User: The target is a site-specific integrase from Bacilli, possibly a single domain of it: MRVQEVILNNGGRRYLVLDDQGKPIQPVLQYMKYLDNTQKSPNTQRTYCYALRDYFVFLSLTETSYELANIKTIANFLSWLVNPTLIERVQHLIPPL

The starting design is a 77-residue minibinder: QNFTIDGGRLHASPGVFFEILADMATGLRDPDNARRKSRESFSPSERAELARYYAAILIRDGMSRRDARRLARRVFQ

Computed backbone of the complex, before any changes:
Amino acid sequence: MRVQEVILNNGGRRYLVLDDQGKPIQPVLQYMKYLDNTQKSPNTQRTYCYALRDYFVFLSLTETSYELANIKTIANFLSWLVNPTLIERVQHLIPPL
Amino acid sequence: QNFTIDGGRLHASPGVFFEILADMATGLRDPDNARRKSRESFSPSERAELARYYAAILIRDGMSRRDARRLARRVFQ
């Protein structure tokens, strides 16, 4: 998964997350449109887009649906961000959601 | 735009869930940036609740109680 920056003809910047097939991750795309529609700065849009890319990488590695995520999922994601090598141990300790 | 946290479950629209997630993640490397964003989105009572849960997560992950509460206040309060 990767963050894609799109530079518009007017110089405006937009951000989305692409899967490994180059297709937009739909829940992220919808959220990025919401940020833009509520006039969040490009820096805010970029910051959140990278956080969400990391989140969807984490969900993929743990085989977790974003629709089933809860506060435990957030806790495990934040742990993974602090120590990315932790994911191998977390997968053995966290049952599938 | 409100959320609730009940029995370890976050009840929120997808947008609010992603915003909470992004603020907590941003707080790990750029807490002042996360603070500005959370203050734009959440009420003082909502931020107090988020700070409490963020600190609990950080403590679980091995951060000292003092440092976790300090970071959580810096991000959300």

Where do they meet?

Expert: On a largely helical surface of the target. The binder's first helix lays Phe17, Phe18 and Leu21 against target residues including Tyr31, Leu52, Tyr55, Ile74 and Phe77. Its second helix reaches the target's Lys40, Thr44 and Tyr48, and its third runs along the target's Ile71, Ala75, Leu78 and Ser79. Every structure and effect described here is computed rather than measured.

User: The first round changes binder lysine 37 to arginine and aspartate 61 to alanine. How does that look for binding?

Expert: Lys37 hydrogen-bonds to target Thr44 and touches Tyr48, while Asp61 hydrogen-bonds to target Ser79. The result is unremarkable, with predicted binding about unchanged. Arg37 adds hydrogen bonds to target Thr47 and the Asn43 backbone, and Ala61 touches Ser79 without bonding. These effects may cancel, or each may be small. The start remains the working design.

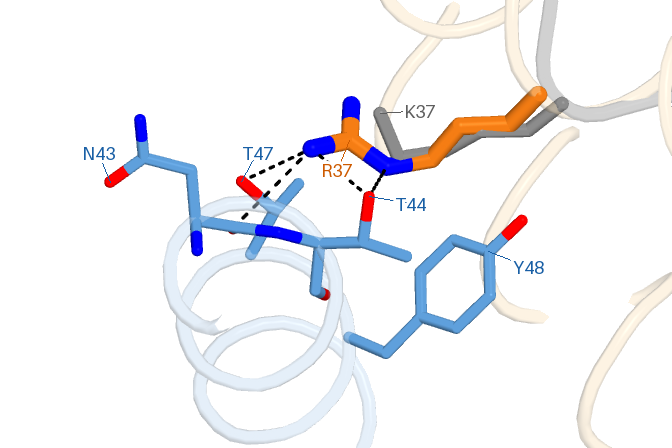
Binder lysine 37 to arginine beside target Asn43, Thr44, Thr47 and Tyr48, with the old side chain gray, the new one orange and target residues blue. These views use one predicted model apiece and draw its polar contacts as dashes; the text follows the consensus of the predictions, so the two can differ.

User: What happens to affinity when glycine 15 to aspartate and aspartate 61 to alanine are introduced into the binder?

Expert: Gly15 only grazes target Tyr31, and Asp61 bonds to target Ser79. Predicted affinity rises, and both replacements enter the working design. Asp15 rests against target Tyr31 and Tyr34, and Ala61 against target Ala75 and Ser79. A side chain at 15 plausibly covers more aromatic surface and steadies the helix, though neither replacement is tested alone.

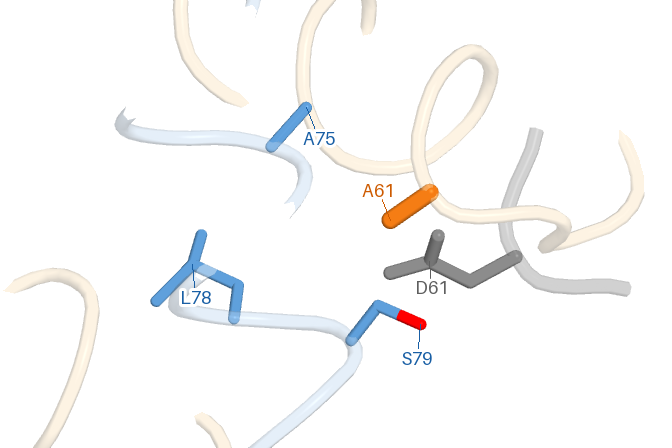
Binder aspartate 61 to alanine, with target Ala75, Leu78 and Ser79.

User: Verdict on binder aspartate 15 to serine with phenylalanine 18 to leucine?

Expert: Asp15 meets target Tyr31 and Tyr34, and Phe18 nestles among target Pro27, Tyr31, Leu52, Phe56 and Tyr66. The pair is predicted to be detrimental and is dropped. Ser15 loses Tyr34, and Leu18 loses Pro27 and Phe56. Either smaller side chain could be responsible.

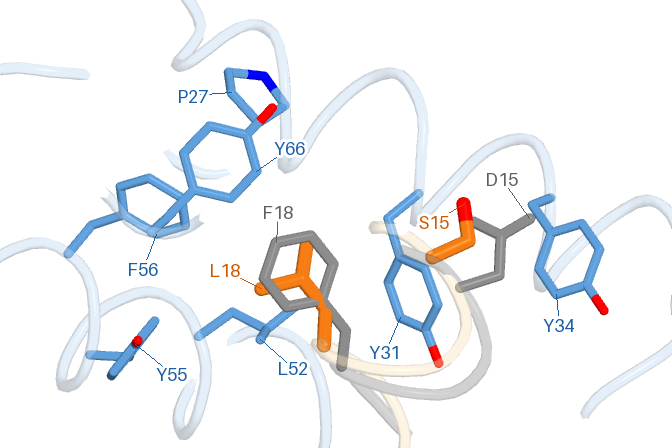
Binder aspartate 15 to serine and phenylalanine 18 to leucine, with target Pro27, Tyr31, Tyr34 and Phe56.

User: How do binder aspartate 15 to asparagine and isoleucine 57 to valine look?

Expert: Asp15 lies on the same target tyrosines, and Ile57 contacts target Ile71, Ile74, Ala75 and Leu78. Promising: modelled binding improves, and both are kept. The new residues have the same partners as the old, so contacts don't explain the gain. Removing a charge beside aromatic rings could help, as could a less crowded fit at 57.

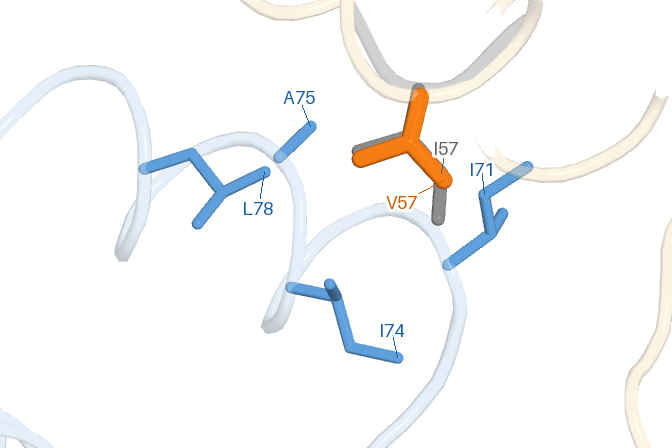
Binder isoleucine 57 to valine, with target Ile71, Ile74, Ala75 and Leu78.

User: What happens to affinity with asparagine 33 to phenylalanine, in the binder's second helix?

Expert: Asn33 hardly reaches target Thr47. Computed affinity rises, and Phe33 joins the working design. Its ring lies against target Thr44 and Thr47, probably burying their methyl groups better than a short, polar amide can.

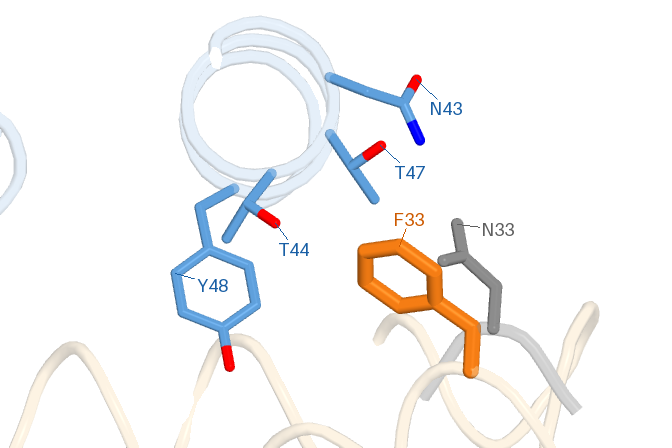
Binder asparagine 33 to phenylalanine, with target Asn43, Thr44, Thr47 and Tyr48.

User: Verdict on tyrosine 53 to valine, in the binder's third helix?

Expert: Tyr53 covers target Ile71 and Ile74. The prediction is neutral, so tyrosine stays. Val53 holds only Ile71, while contacts along the binder's first helix rearrange, perhaps making up for the missing ring.

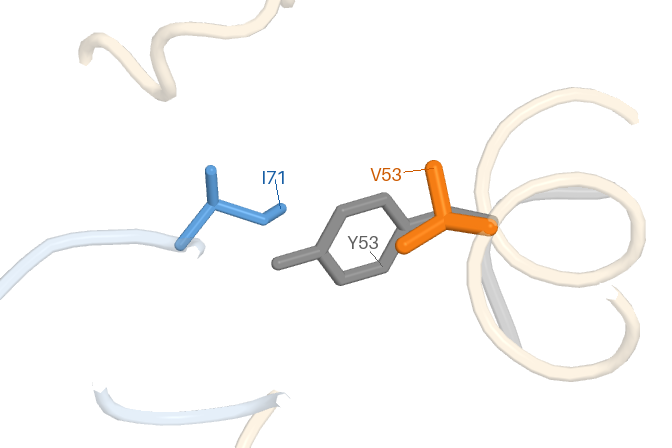
Binder tyrosine 53 to valine near target Ile71, with the old binder overlaid on the new pose.

User: How does binder phenylalanine 18 to leucine look by itself?

Expert: Phe18 still sits among target Pro27, Tyr31, Leu52, Phe56 and Tyr66. Unremarkable, with expected binding about the same, so Phe18 remains. Leucine keeps all but Phe56, suggesting that a smaller hydrophobic group suffices. That points toward Ser15 as the cause of the earlier paired loss, although the working design has changed since then.

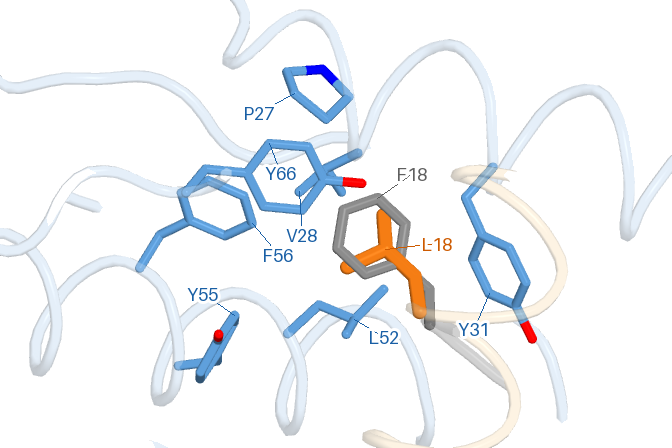
Binder phenylalanine 18 to leucine, with target Pro27, Tyr31, Leu52, Phe56 and Tyr66.

User: What does binder arginine 60 to phenylalanine do to affinity?

Expert: Arg60, on the third helix, leans on target Ile71. Predicted affinity holds steady, and arginine is retained. Phe60 spreads across target Ile71, Lys72 and Ala75, but covering more of this patch apparently adds little.

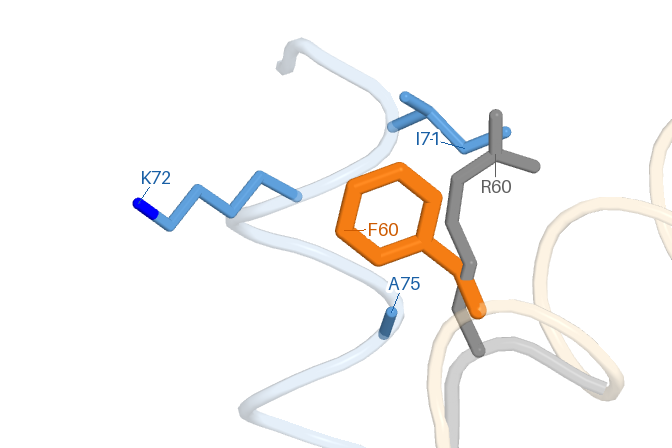
Binder arginine 60 to phenylalanine, with target Ile71, Lys72 and Ala75.

User: Verdict on binder glutamate 19 to alanine?

Expert: Glu19, on the first helix, contacts target Tyr31. The replacement is computed to be neutral and is not adopted. Ala19 merely brushes target Tyr31 and Tyr48, so the glutamate's length and charge seem dispensable.

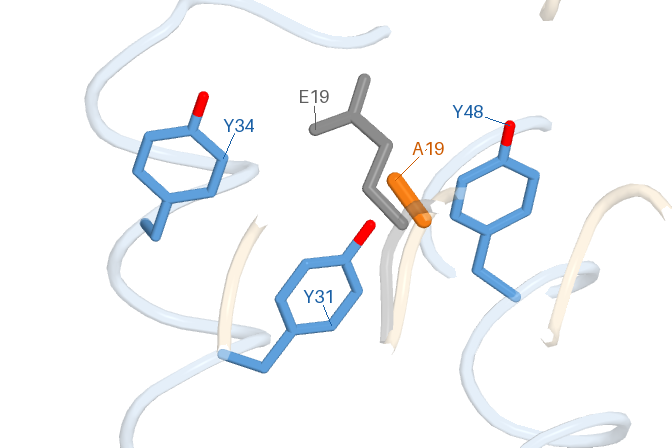
Binder glutamate 19 to alanine, with target Tyr31, Tyr34 and Tyr48.

User: How does binder phenylalanine 33 to proline look for binding?

Expert: Phe33 covers target Thr44 and Thr47. Very poor; predicted binding deteriorates sharply, and Phe33 stays. Pro33 meets target Tyr50 instead, and the binder shifts position. Hydrogen bonds disappear between binder Asp23 and target Tyr48, and between binder Lys37 and target Thr44. Proline restricts the backbone and lacks the amide hydrogen a helix uses, so it may distort this segment as well as removing the aromatic contact.

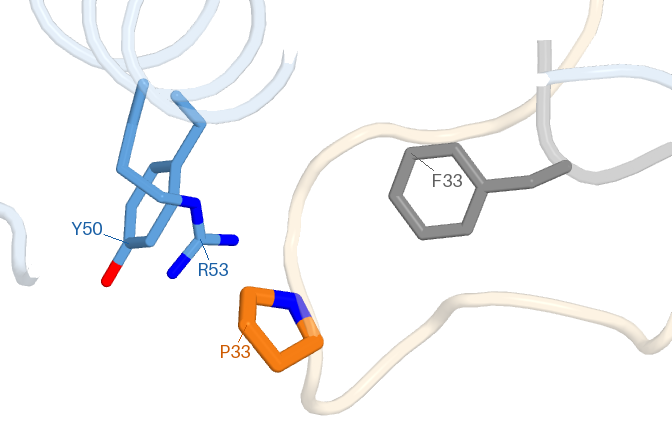
Binder phenylalanine 33 to proline near target Tyr50 and Arg53, with the old binder overlaid on the new pose.

User: What happens to affinity with binder alanine 61 to leucine?

Expert: Ala61 sits against target Ala75 and Ser79. Modelled affinity falls, so alanine is kept. Leu61 trades Ala75 for target Leu78, and binder Val57 loses its own contact with Leu78. The larger side chain probably intrudes on its neighbour's packing.

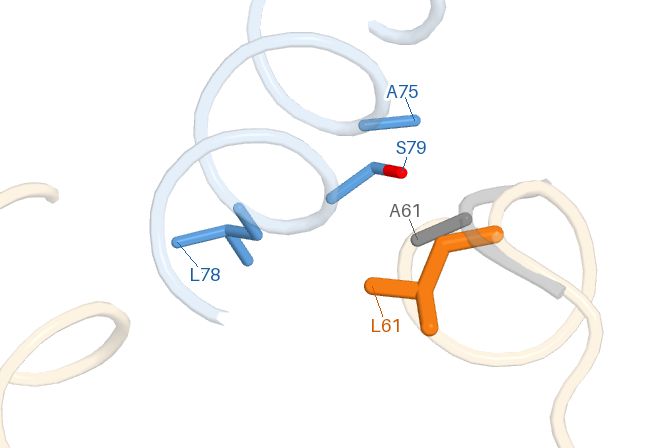
Binder alanine 61 to leucine, with target Ala75, Leu78 and Ser79.

User: Verdict on binder arginine 60 to histidine?

Expert: Arg60 touches target Ile71. Neutral in the prediction, leaving the working design as it is. His60 only skims target Ile71, Lys72 and Ala75, which suggests that close packing here is optional.

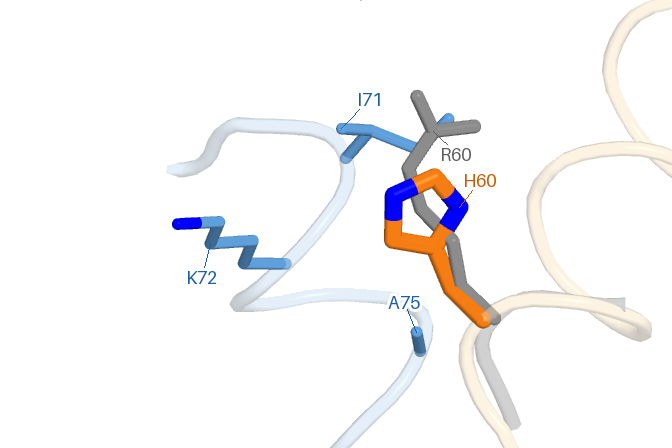
Binder arginine 60 to histidine, with target Ile71, Lys72 and Ala75.

User: And how does binder arginine 60 to glutamate look?

Expert: Arginine's partner is again target Ile71. Unremarkable, with computed binding essentially unchanged, and arginine stays. Glu60 contacts target Ala75, while binder Ala61 loses target Ser79. Since even a reversal is tolerated, charge at 60 probably matters little.

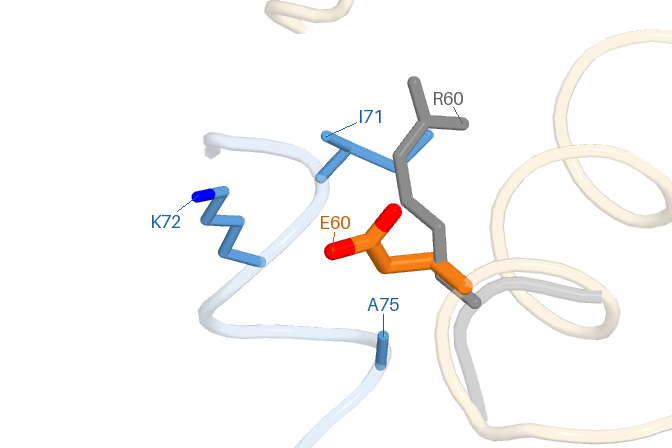
Binder arginine 60 to glutamate, with target Ile71, Lys72 and Ala75.

User: What happens to affinity when a round combines binder phenylalanine 18 to leucine with glutamate 49 to proline?

Expert: Phe18 occupies its largely aromatic target pocket, whereas Glu49, on the third helix, has no lasting target contact. Expected affinity holds steady, and neither is carried forward. Leu18 again gives up target Phe56, and Pro49 also stays clear of the target. Proline may be tolerated here because it lies outside the interface, ahead of this helix's contact residues.

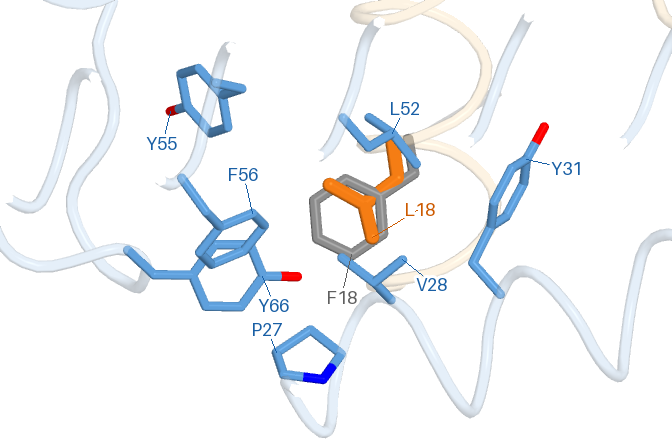
Binder phenylalanine 18 to leucine, with target Pro27, Tyr31, Leu52, Phe56 and Tyr66.

User: Verdict on binder tyrosine 53 to isoleucine?

Expert: Tyr53 spans target Ile71 and Ile74. The predicted effect is neutral, and tyrosine remains. Like valine, isoleucine keeps only Ile71 as first-helix contacts adjust, here including a new hydrogen bond from binder Glu19 to target Tyr48. A branched hydrophobic residue appears adequate.

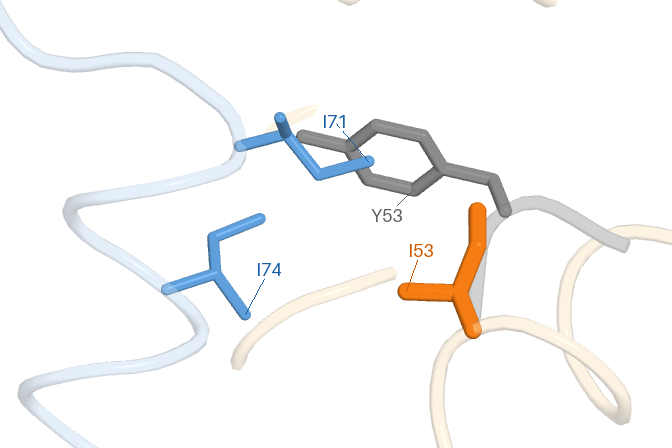
Binder tyrosine 53 to isoleucine, with target Ile71 and Ile74.

User: How do binder leucine 21 to phenylalanine and arginine 60 to tryptophan look together?

Expert: Leu21 fits among target Tyr55, Ile74 and Phe77, and Arg60 meets target Ile71. Very poor; modelled binding deteriorates greatly, and both are discarded. Phe21 swaps Ile74 for target Leu52, and Trp60 moves onto target Lys72 and Ala75. Binder Phe17, Ala25 and Tyr54 lose target Ile74, Phe77 and Leu78, respectively. Given the tolerance at 60, the likelier cause is a ring at 21 wedging the surfaces apart, but bulky tryptophan cannot be excluded.

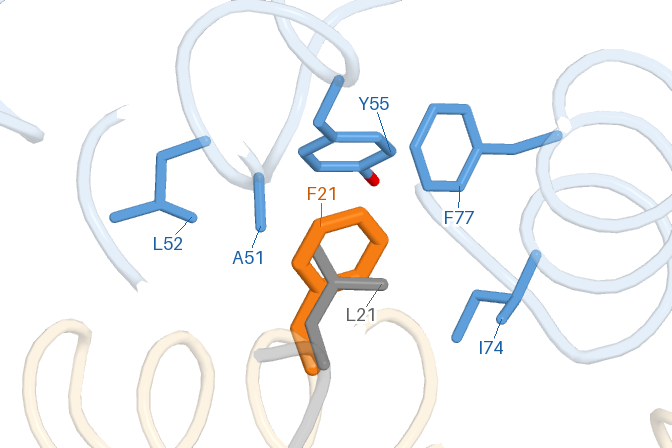
Binder leucine 21 to phenylalanine, with target Ala51, Leu52, Tyr55, Ile74 and Phe77.

User: What happens to affinity with binder valine 57 to methionine and alanine 61 to valine?

Expert: Val57 contacts target Ile71, Ile74, Ala75 and Leu78, and Ala61 meets target Ala75 and Ser79. Predicted affinity falls, so neither is kept. Met57 loses Ile71, Val61 loses Ala75, and some first-helix contacts vanish too. Extra bulk probably hinders close approach of the helices, as with leucine at 61, though the two effects cannot be separated.

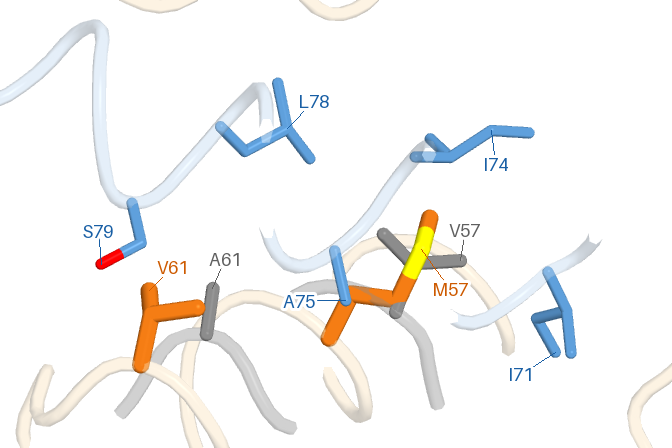
Binder valine 57 to methionine and alanine 61 to valine, with target Ile71, Ile74, Ala75, Leu78 and Ser79.

User: Which design comes out best overall?

Expert: The one that differs from the start by glycine 15 to asparagine, asparagine 33 to phenylalanine, isoleucine 57 to valine and aspartate 61 to alanine. It is predicted to bind far better than the start, with a confidently modelled interface. Its sequence is: QNFTIDGGRLHASPNVFFEILADMATGLRDPDFARRKSRESFSPSERAELARYYAAVLIRAGMSRRDARRLARRVFQ

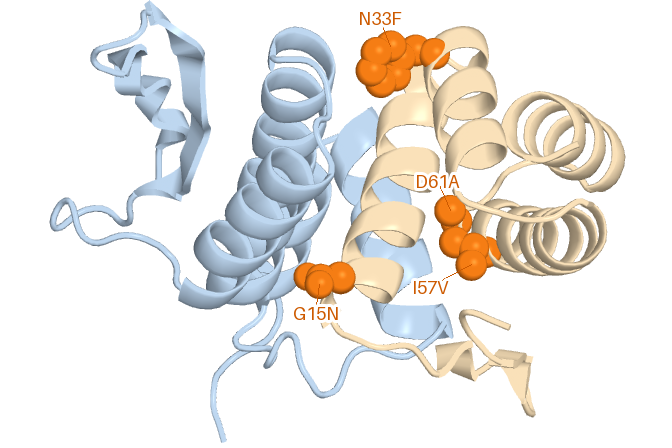
The whole final complex, with the target pale blue, the binder pale orange and side chains that differ from the start as orange spheres.

User: What does this target want from a binder?

Expert: The predictions favor a hydrophobic first-helix face, with binder Phe17, Phe18 and Leu21 against the target's aromatic and aliphatic side chains. Leucine also serves at 18. At binder position 15, they favor a residue that reaches both target Tyr31 and Tyr34, as asparagine and aspartate do, though those gains come in paired replacements.

The clearest single predicted gain is binder Phe33 over target Thr44 and Thr47. Nearby, the best design retains hydrogen bonds from binder Asp23 and Lys37 to target Tyr48 and Thr44, respectively, and a salt bridge from binder Glu40 to target Lys40.

On the binder's third helix, the predictions favor compact residues, valine at 57 and alanine at 61, facing the target's Ile71 to Ser79 stretch. Binder position 53 accepts smaller hydrophobic groups, 19 accepts alanine, and 60 accepts varied chemistry. They disfavor proline at 33, added bulk at 61 and possibly 57, and probably serine at 15 and an aromatic ring at 21.